# Nanobody variants against prefoldin subunit 1

## The starting design

The starting design was a 112-residue nanobody modelled against a helical surface of prefoldin subunit 1 from Rhodosorus marinus. All structures and binding outcomes described here were computed rather than measured.

Target sequence: MSKLDKATVDQVMELGNRVNEIRRHLSQITMQLQNAERERAIARLSLNHLDQLPETTNTFKPVGKMFVLEDKEGLKQQLNESMKQSAEDSAAKASLRDQFVAKLKENEAQVEELTAQLQKQSDGSSSK

Starting nanobody sequence: EVQLVESGGGLVQAGGSLRLSCVASGIIDDSTIMAWYRQPPGNERDWVATIAGSILLYADSVKGRFTVSRDNAKNTLYLQMNSLEPEDTATYYCWDGNRSIWGQGTLVTVSS

Backbone model:
Amino acid sequence: MSKLDKATVDQVMELGNRVNEIRRHLSQITMQLQNAERERAIARLSLNHLDQLPETTNTFKPVGKMFVLEDKEGLKQQLNESMKQSAEDSAAKASLRDQFVAKLKENEAQVEELTAQLQKQSDGSSSK
Amino acid sequence: EVQLVESGGGLVQAGGSLRLSCVASGIIDDSTIMAWYRQPPGNERDWVATIAGSILLYADSVKGRFTVSRDNAKNTLYLQMNSLEPEDTATYYCWDGNRSIWGQGTLVTVSS
Repeated sequence: MSKLDKATVDQVMELGNRVNEIRRHLSQITMQLQNAERERAIARLSLNHLDQLPETTNTFKPVGKMFVLEDKEGLKQQLNESMKQSAEDSAAKASLRDQFVAKLKENEAQVEELTAQLQKQSDGSSSK
Repeated sequence: EVQLVESGGGLVQAGGSLRLSCVASGIIDDSTIMAWYRQPPGNERDWVATIAGSILLYADSVKGRFTVSRDNAKNTLYLQMNSLEPEDTATYYCWDGNRSIWGQGTLVTVSS
């Protein structure tokens, strides 16, 4: 028969699966936050460039793979609104990242504790 | 393109229960991170609960009273709210974290 407590082994496996799931979500959130910050940085550079153009300059905005005529102030307004929405979304995702980090640490500590219990069982020494 | 529509808000007495729904116009699945937020009158939007696959997370102020769940076949996110308190009064928003989409909100008012 097994020397190890089946209930504890099952708990370790289940927590391990949850830790892996949390890590996948955390990696995804982190990437999305980085991409959003990069996009906001590009938007800031675009706003700076637009400010340097004469007021009468016709400008074009990208629409998919095409460009359409847009006046300078219309483009600035669209960039500012996009940046504001992006920042609000990033704040929500940063909060979510912190939630997952806290949960990850909690579950990792539980896995470590249960694994130590299993090691005591395997060493032939039980102190339950 | 995907839209989220909350429903189920209303007036309820303290100690009561209410179930909020959020229907997505697109497919949601276990890889979709969904959450509930709330905005009390005159205050900033606060996080309430998150569901991501098998992971459920709750703000301390709602633990034990609120339950988040999801029905992927109906593209619907739920928030079961029990033991409601006047400080739970807020507009509740559904959020799709992958698509960065918010719903329009549904008002919950808890009277003493």

Residues are numbered sequentially along each chain, not by an antibody scheme.

The nanobody lay across two stretches of the target. In CDR1, Ile33 rested on the target's His25, Ile29 and Leu96. In CDR2, Ala52 sat against His25 and Phe100, Ser54 hydrogen-bonded to Glu21, and Ile55 nestled among Arg18, Glu21, Ile22 and Phe100. Leu57 lay along Gln99, Phe100 and Lys103, while Thr50 touched Leu96 and hydrogen-bonded to Gln99.

In CDR3, Trp95 covered the target's Ala92, Lys93 and Leu96, and both Ser100 and the Gly97 backbone hydrogen-bonded to Lys93. From the framework, Tyr37 and Trp102 met Ala92, and Trp47 hydrogen-bonded to Gln99.

Each design below carried one or more swaps in the nanobody and was compared with the incumbent, the best design up to that point.

## A52R/S100D

Following A52R/S100D, predicted affinity fell far below the incumbent's. Ala52 in CDR2 had fitted against the target's His25 and Phe100, and Ser100 in CDR3 had touched Asp89 and bonded to Lys93. The variant had no reliable placement on the target. Arginine may have been too large for the alanine's space, or aspartate may have been repelled by Asp89.

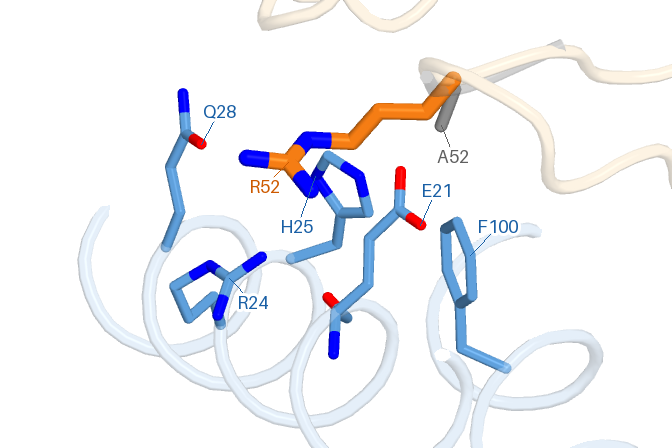
A52R, with the variant laid onto the earlier pose, showing the old side chain in gray, the new one in orange and the target's Glu21, Arg24, His25, Gln28 and Phe100 in blue. Only one of the repeated predictions is pictured each time, with dashes for its possible hydrogen bonds; the discussion ignores those that don't recur across predictions.

## I33L/I55M

Per the model, I33L/I55M probably left affinity about the same. Leu33 kept the target's Ile29 and Leu96 and traded His25 for Phe100. Met55 held Ile22 and Phe100 but let go of Arg18 and Glu21, and Ser54 lost its bonds to Glu21. Both swaps preserved hydrophobic character, which plausibly kept the core packing adequate. The incumbent stayed.

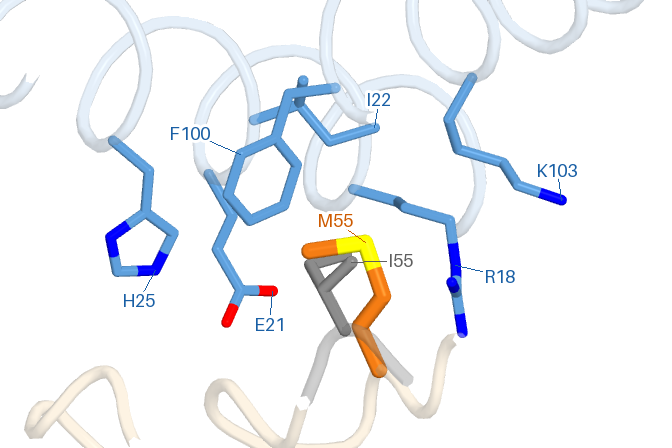
I55M beside the target's Arg18, Glu21, Ile22, His25, Phe100 and Lys103.

## D30K/S31R

The D30K/S31R variant's predicted grip was no tighter or looser than before. In CDR1, Asp30 had grazed the target's His25 and Ser31 its Gln28, and both replacements merely brushed His25. Even a marked shift toward positive charge seemed to matter little at this rim.

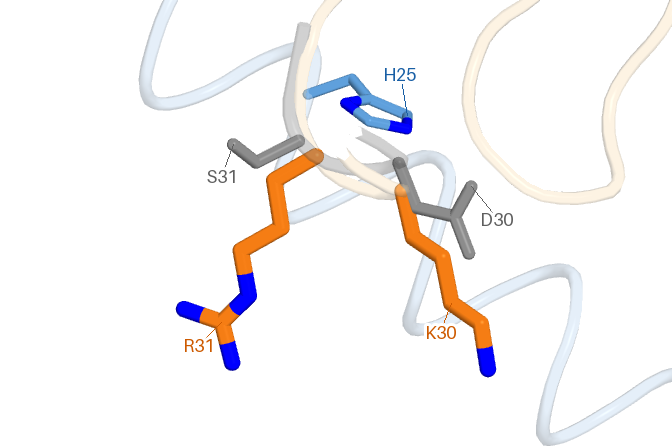
S31R and D30K near the target's His25.

## T50L/S54K/I55N

With T50L/S54K/I55N, modelled binding worsened sharply. These CDR2 swaps removed the hydroxyls that had bonded to the target's Gln99 and Glu21, and put a polar amide where Ile55 had met Ile22 and Phe100. No dependable pose emerged, and any of the three could have been responsible.

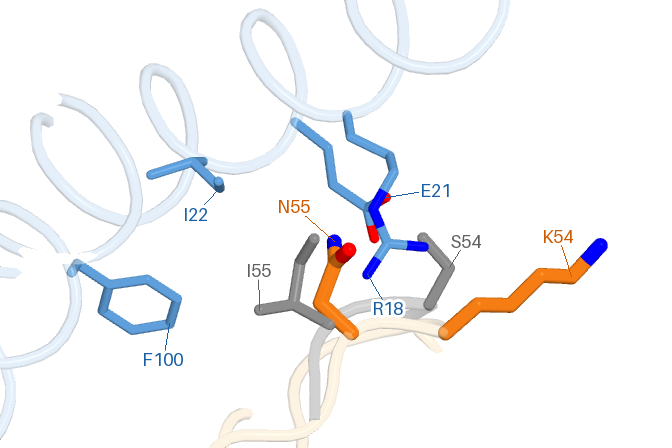
I55N and S54K, with the variant laid onto the earlier pose, near the target's Arg18, Glu21, Ile22 and Phe100.

## T50S/L57F

Carrying T50S/L57F, the nanobody was predicted to bind far worse than the incumbent. Serine lacks the methyl group of Thr50, which had packed against the target's Leu96. Phenylalanine added bulk where Leu57 had met Gln99, Phe100 and Lys103. The resulting pose was uncertain, and this design alone could not separate the two effects.

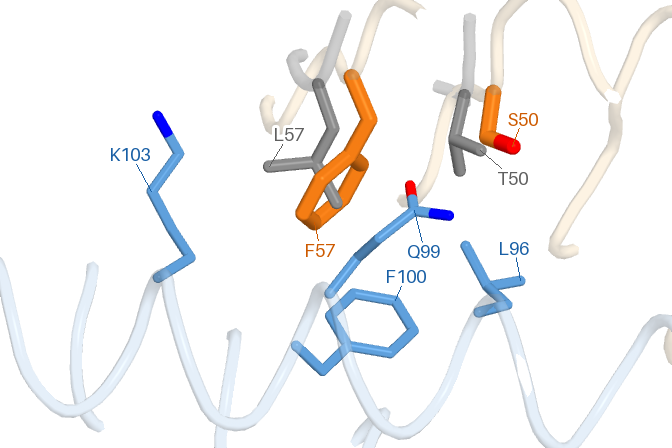
L57F and T50S with the target's Leu96, Gln99, Phe100 and Lys103.

## T32L

Edited by T32L, the nanobody was expected to bind about as strongly. Neither side chain at this CDR1 position made lasting contact with the target, so the added hydrophobic surface apparently went unused. Nearby, the target's Leu96 lost Ile33 as a partner and gained Trp47.

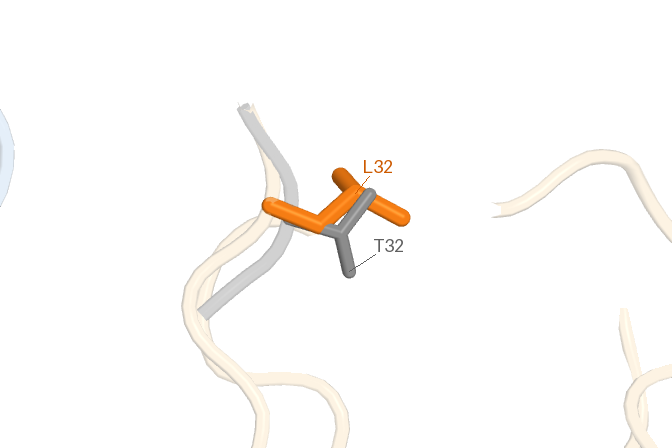
T32L, with no target residue close enough to be drawn.

## S31G

Following S31G, predicted affinity stayed level with the incumbent's. Ser31 had only skimmed the target's Gln28, and glycine made no steady contact. The serine side chain evidently contributed little.

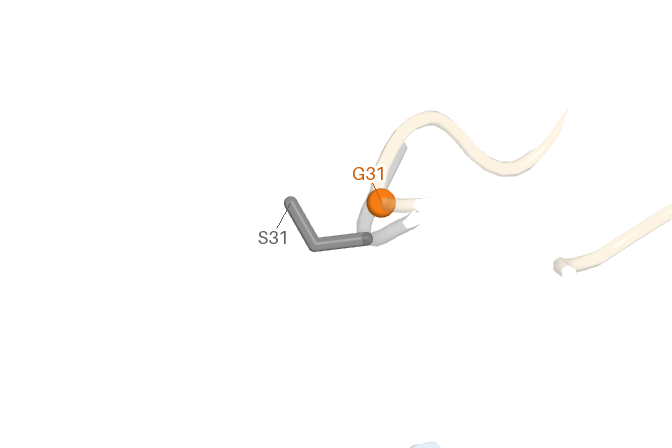
S31G, with no target residue near enough to be shown.

## S31Y/I55Q

Per the model, S31Y/I55Q probably lowered affinity, and the pose became unreliable. Position 31 had tolerated both arginine and glycine, so suspicion fell on the polar glutamine replacing Ile55 against the target's Ile22 and Phe100. An effect of the bulky tyrosine could not be excluded.

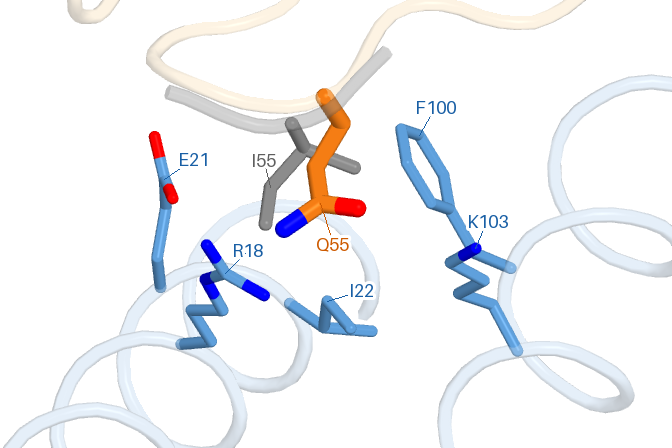
I55Q among the target's Arg18, Glu21, Ile22, Phe100 and Lys103.

## S54W

The S54W variant's predicted grip was much looser than before. Ser54 had bonded to the target's Glu21, and with tryptophan there the model found no convincing pose. Since I33L/I55M had shed those bonds without penalty, the large ring's poor fit in this CDR2 turn was the likelier cause.

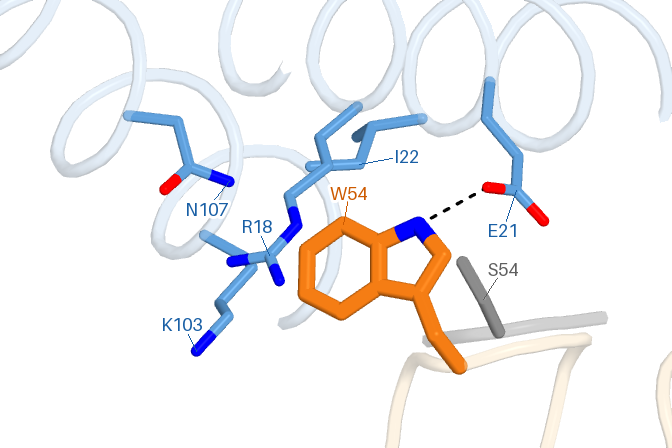
S54W near the target's Arg18, Glu21, Ile22, Lys103 and Asn107.

## S54A/I55R/L57M

With S54A/I55R/L57M, modelled binding deteriorated greatly, leaving no trustworthy pose. Alanine removed the hydroxyl facing the target's Glu21, and methionine was a conservative replacement for Leu57. Arginine at 55 brought a charge to hydrophobic Ile22 and Phe100, close to the like-charged Arg18. That seemed the harshest change, though it was not tested alone.

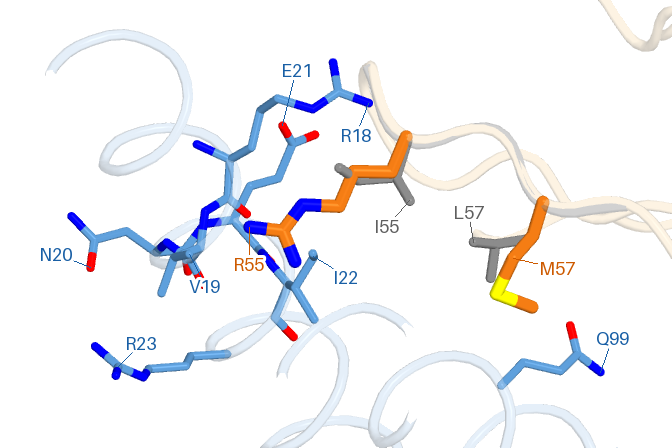
I55R and L57M, with the variant laid onto the earlier pose, near the target's Arg18 through Arg23 and Gln99.

## A52N

Carrying A52N, the nanobody was predicted to bind far worse than the incumbent. Alanine's methyl group had tucked against the target's His25 and Phe100, whereas the asparagine variant could not be placed with confidence. Together with A52R/S100D, this suggested little room for a larger, polar side chain.

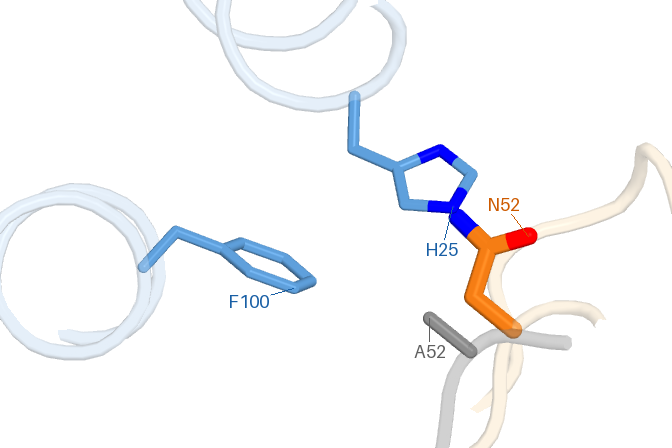
A52N against the target's His25 and Phe100.

## L57F

Edited by L57F alone, the nanobody was expected to bind about as strongly. Phe57 retained the target's Gln99, Phe100 and Lys103 and reached Leu96, while Ile55 slipped off Arg18. Because the ring was tolerated, the earlier T50S/L57F loss pointed to T50S, either alone or in that pairing.

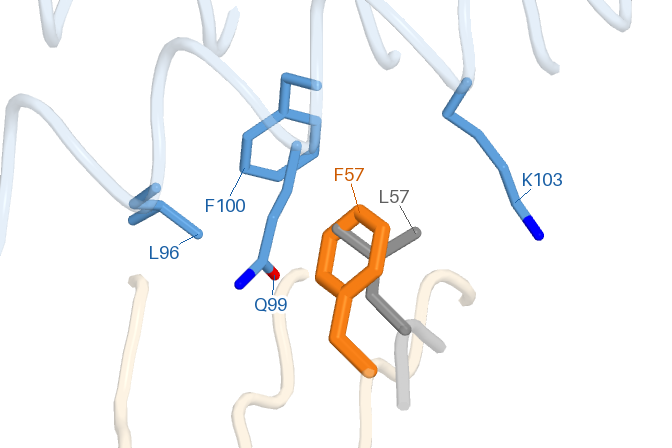
L57F alongside the target's Leu96, Gln99, Phe100 and Lys103.

## I33V

Following I33V, predicted affinity was maintained. The shorter valine still met the target's His25 and Leu96 but no longer reached Ile29, a contact that therefore looked dispensable.

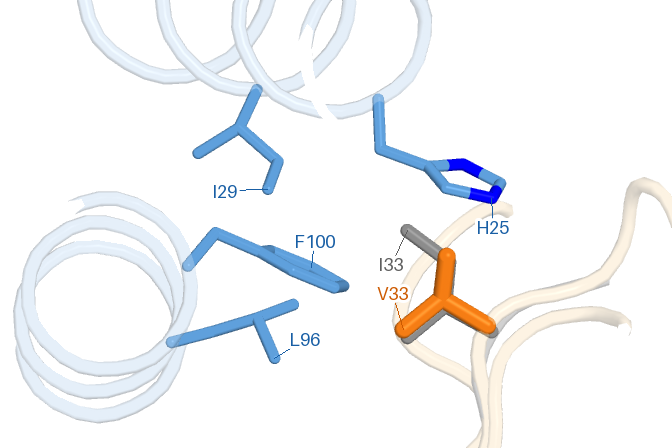
I33V facing the target's His25, Ile29, Leu96 and Phe100.

## D30V

Per the model, D30V probably did not alter affinity much. The faint contact between Asp30 and the target's His25 disappeared, and valine formed no stable replacement. As with lysine, the position seemed too peripheral to matter, and the starting design remained the incumbent.

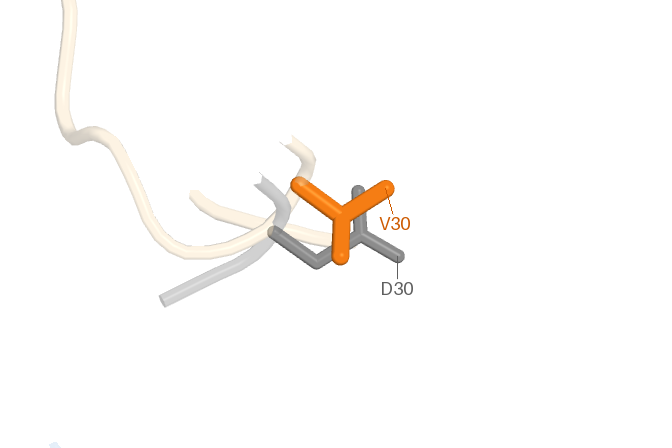
D30V, with no target residue within drawing range.

## L56T/L57M

The L56T/L57M variant's predicted grip was tighter than before, and it became the incumbent. Leu56 had made no steady contact, but the Thr56 backbone hydrogen-bonded to the target's Lys103. Met57 kept Gln99, Phe100 and Lys103, and Ile55 now also packed against Lys103. Meanwhile, Ser54 lost its bonds to Glu21 and Ile33 left Ile29. CDR2 appeared to have settled toward Lys103, though neither swap could be credited separately.

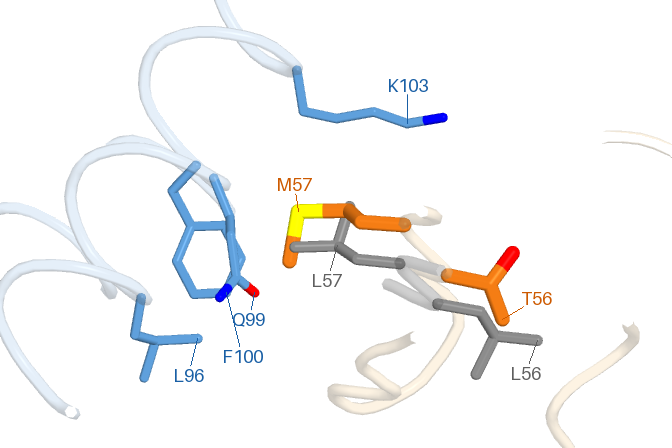
L57M and L56T with the target's Leu96, Gln99, Phe100 and Lys103.

## I33L/G53T/N98H

With I33L/G53T/N98H added, modelled binding improved, and this design became the incumbent. Leu33 kept the target's His25 and Phe100 but released Leu96, which Trp47 picked up. Gly53 had hardly touched Glu21, whereas the Thr53 backbone hydrogen-bonded to it, and the Ser54 backbone gained bonds to Arg18 and Glu21. In CDR3, His98 lightly touched Gln28 and Gln32, where asparagine had made no regular contact.

Trp47 and Thr50 lost their hydrogen bonds to Gln99, and Ala52 left Phe100. Better backbone anchoring of CDR2 may have outweighed these losses, but the individual contributions were unresolved.

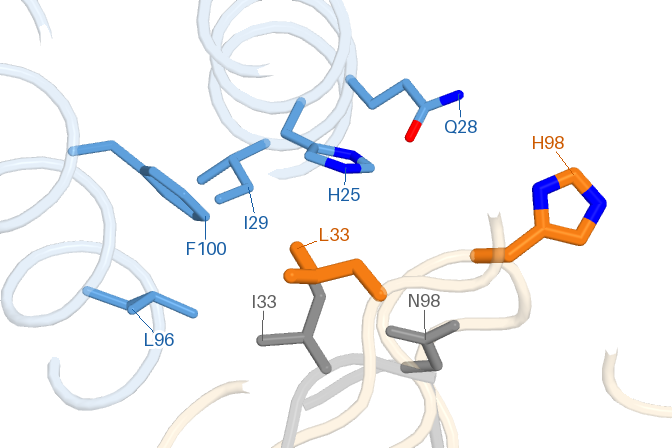
I33L and N98H near the target's His25, Gln28, Ile29, Leu96 and Phe100.

## L33Y

Carrying L33Y, the nanobody was predicted to bind far worse than the incumbent, which was kept. Tyr33 lay on the target's Ile29 and Leu96 instead of His25 and Phe100. The bonds to Gln99 returned, but Thr53 lost Glu21, Trp47 lost Leu96, and Tyr37 no longer packed on Ala92. Isoleucine, valine and leucine had all been accommodated here, so the larger ring probably nudged the surrounding interface out of place.

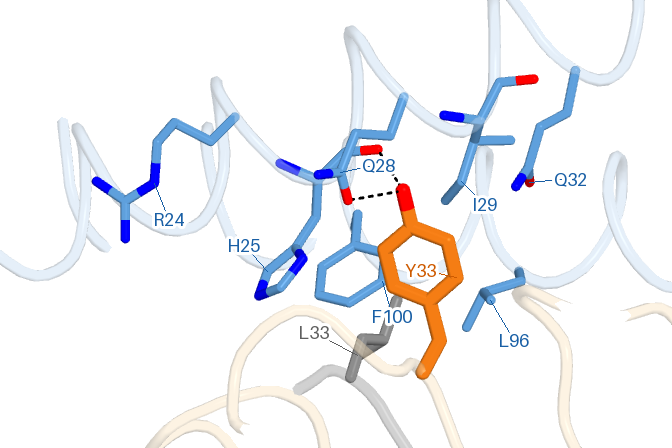
L33Y among the target's Arg24, His25, Gln28, Ile29, Gln32, Leu96 and Phe100.

## G97V

Edited by G97V, the nanobody was expected to bind more strongly, and the swap was kept. In the incumbent, the Gly97 backbone had bonded to the target's Gln32. Val97 bonded to Lys93 instead and laid its side chain on Leu96. His98 gained Ile29 and Met57 gained Gln99, while Trp95 traded Leu96 for Ala92 and Ala52 left His25. Valine plausibly added hydrophobic cover while restraining a flexible part of CDR3.

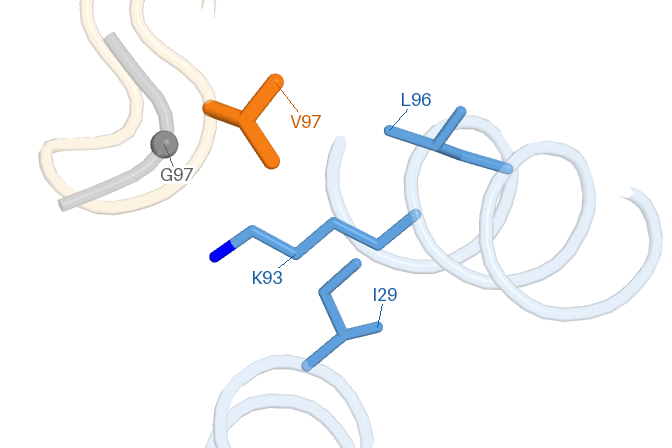
G97V beside the target's Ile29, Lys93 and Leu96.

## The resulting design

The best design overall carried I33L/G53T/L56T/L57M/G97V/N98H. It was predicted to bind far better than the starting design, with a confidently modelled interface.

Final nanobody sequence: EVQLVESGGGLVQAGGSLRLSCVASGIIDDSTLMAWYRQPPGNERDWVATIATSITMYADSVKGRFTVSRDNAKNTLYLQMNSLEPEDTATYYCWDVHRSIWGQGTLVTVSS

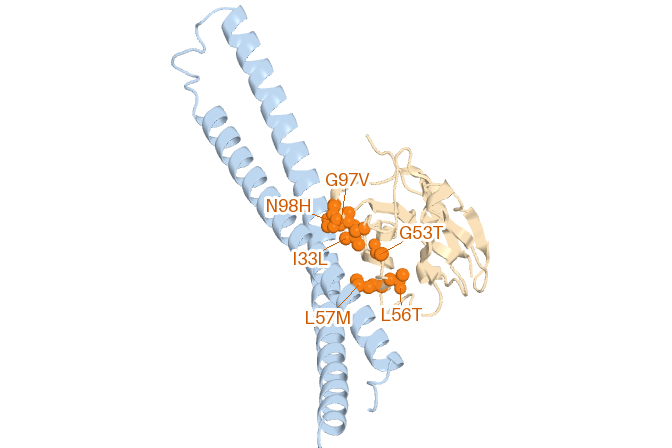
The whole final complex, with the target in pale blue, the nanobody in pale orange and the side chains that differ from the start as orange spheres.

## What this target wants from a binder

The predictions favored moderately sized hydrophobic side chains over the target's Ile22, Leu96 and Phe100. That meant an aliphatic residue at nanobody position 33, isoleucine or methionine at 55, and valine at 97. Position 57 accepted leucine, methionine or phenylalanine. Trp47 and Thr50 helped cover Leu96, and Tyr37, Trp95 and Trp102 surrounded Ala92, although the four aromatics were never varied.

Polar contacts framed this core in the final model. The backbone of Thr53 and Ser54 held the target's Glu21, with Ser54 also reaching Arg18. His98 hydrogen-bonded to His25 and Gln32, Ser100 and the Val97 backbone bonded to Lys93, and Trp102 bonded to Asp89. Hydrogen bonds to Gln99 appeared expendable, and swaps at nanobody positions 30 to 32 brought no predicted gain.

The predictions argued against tyrosine at 33, a larger polar residue at 52 and tryptophan at 54. Less firmly, because those swaps came in groups, they also disfavored replacing Thr50 or putting a polar or charged side chain at 55.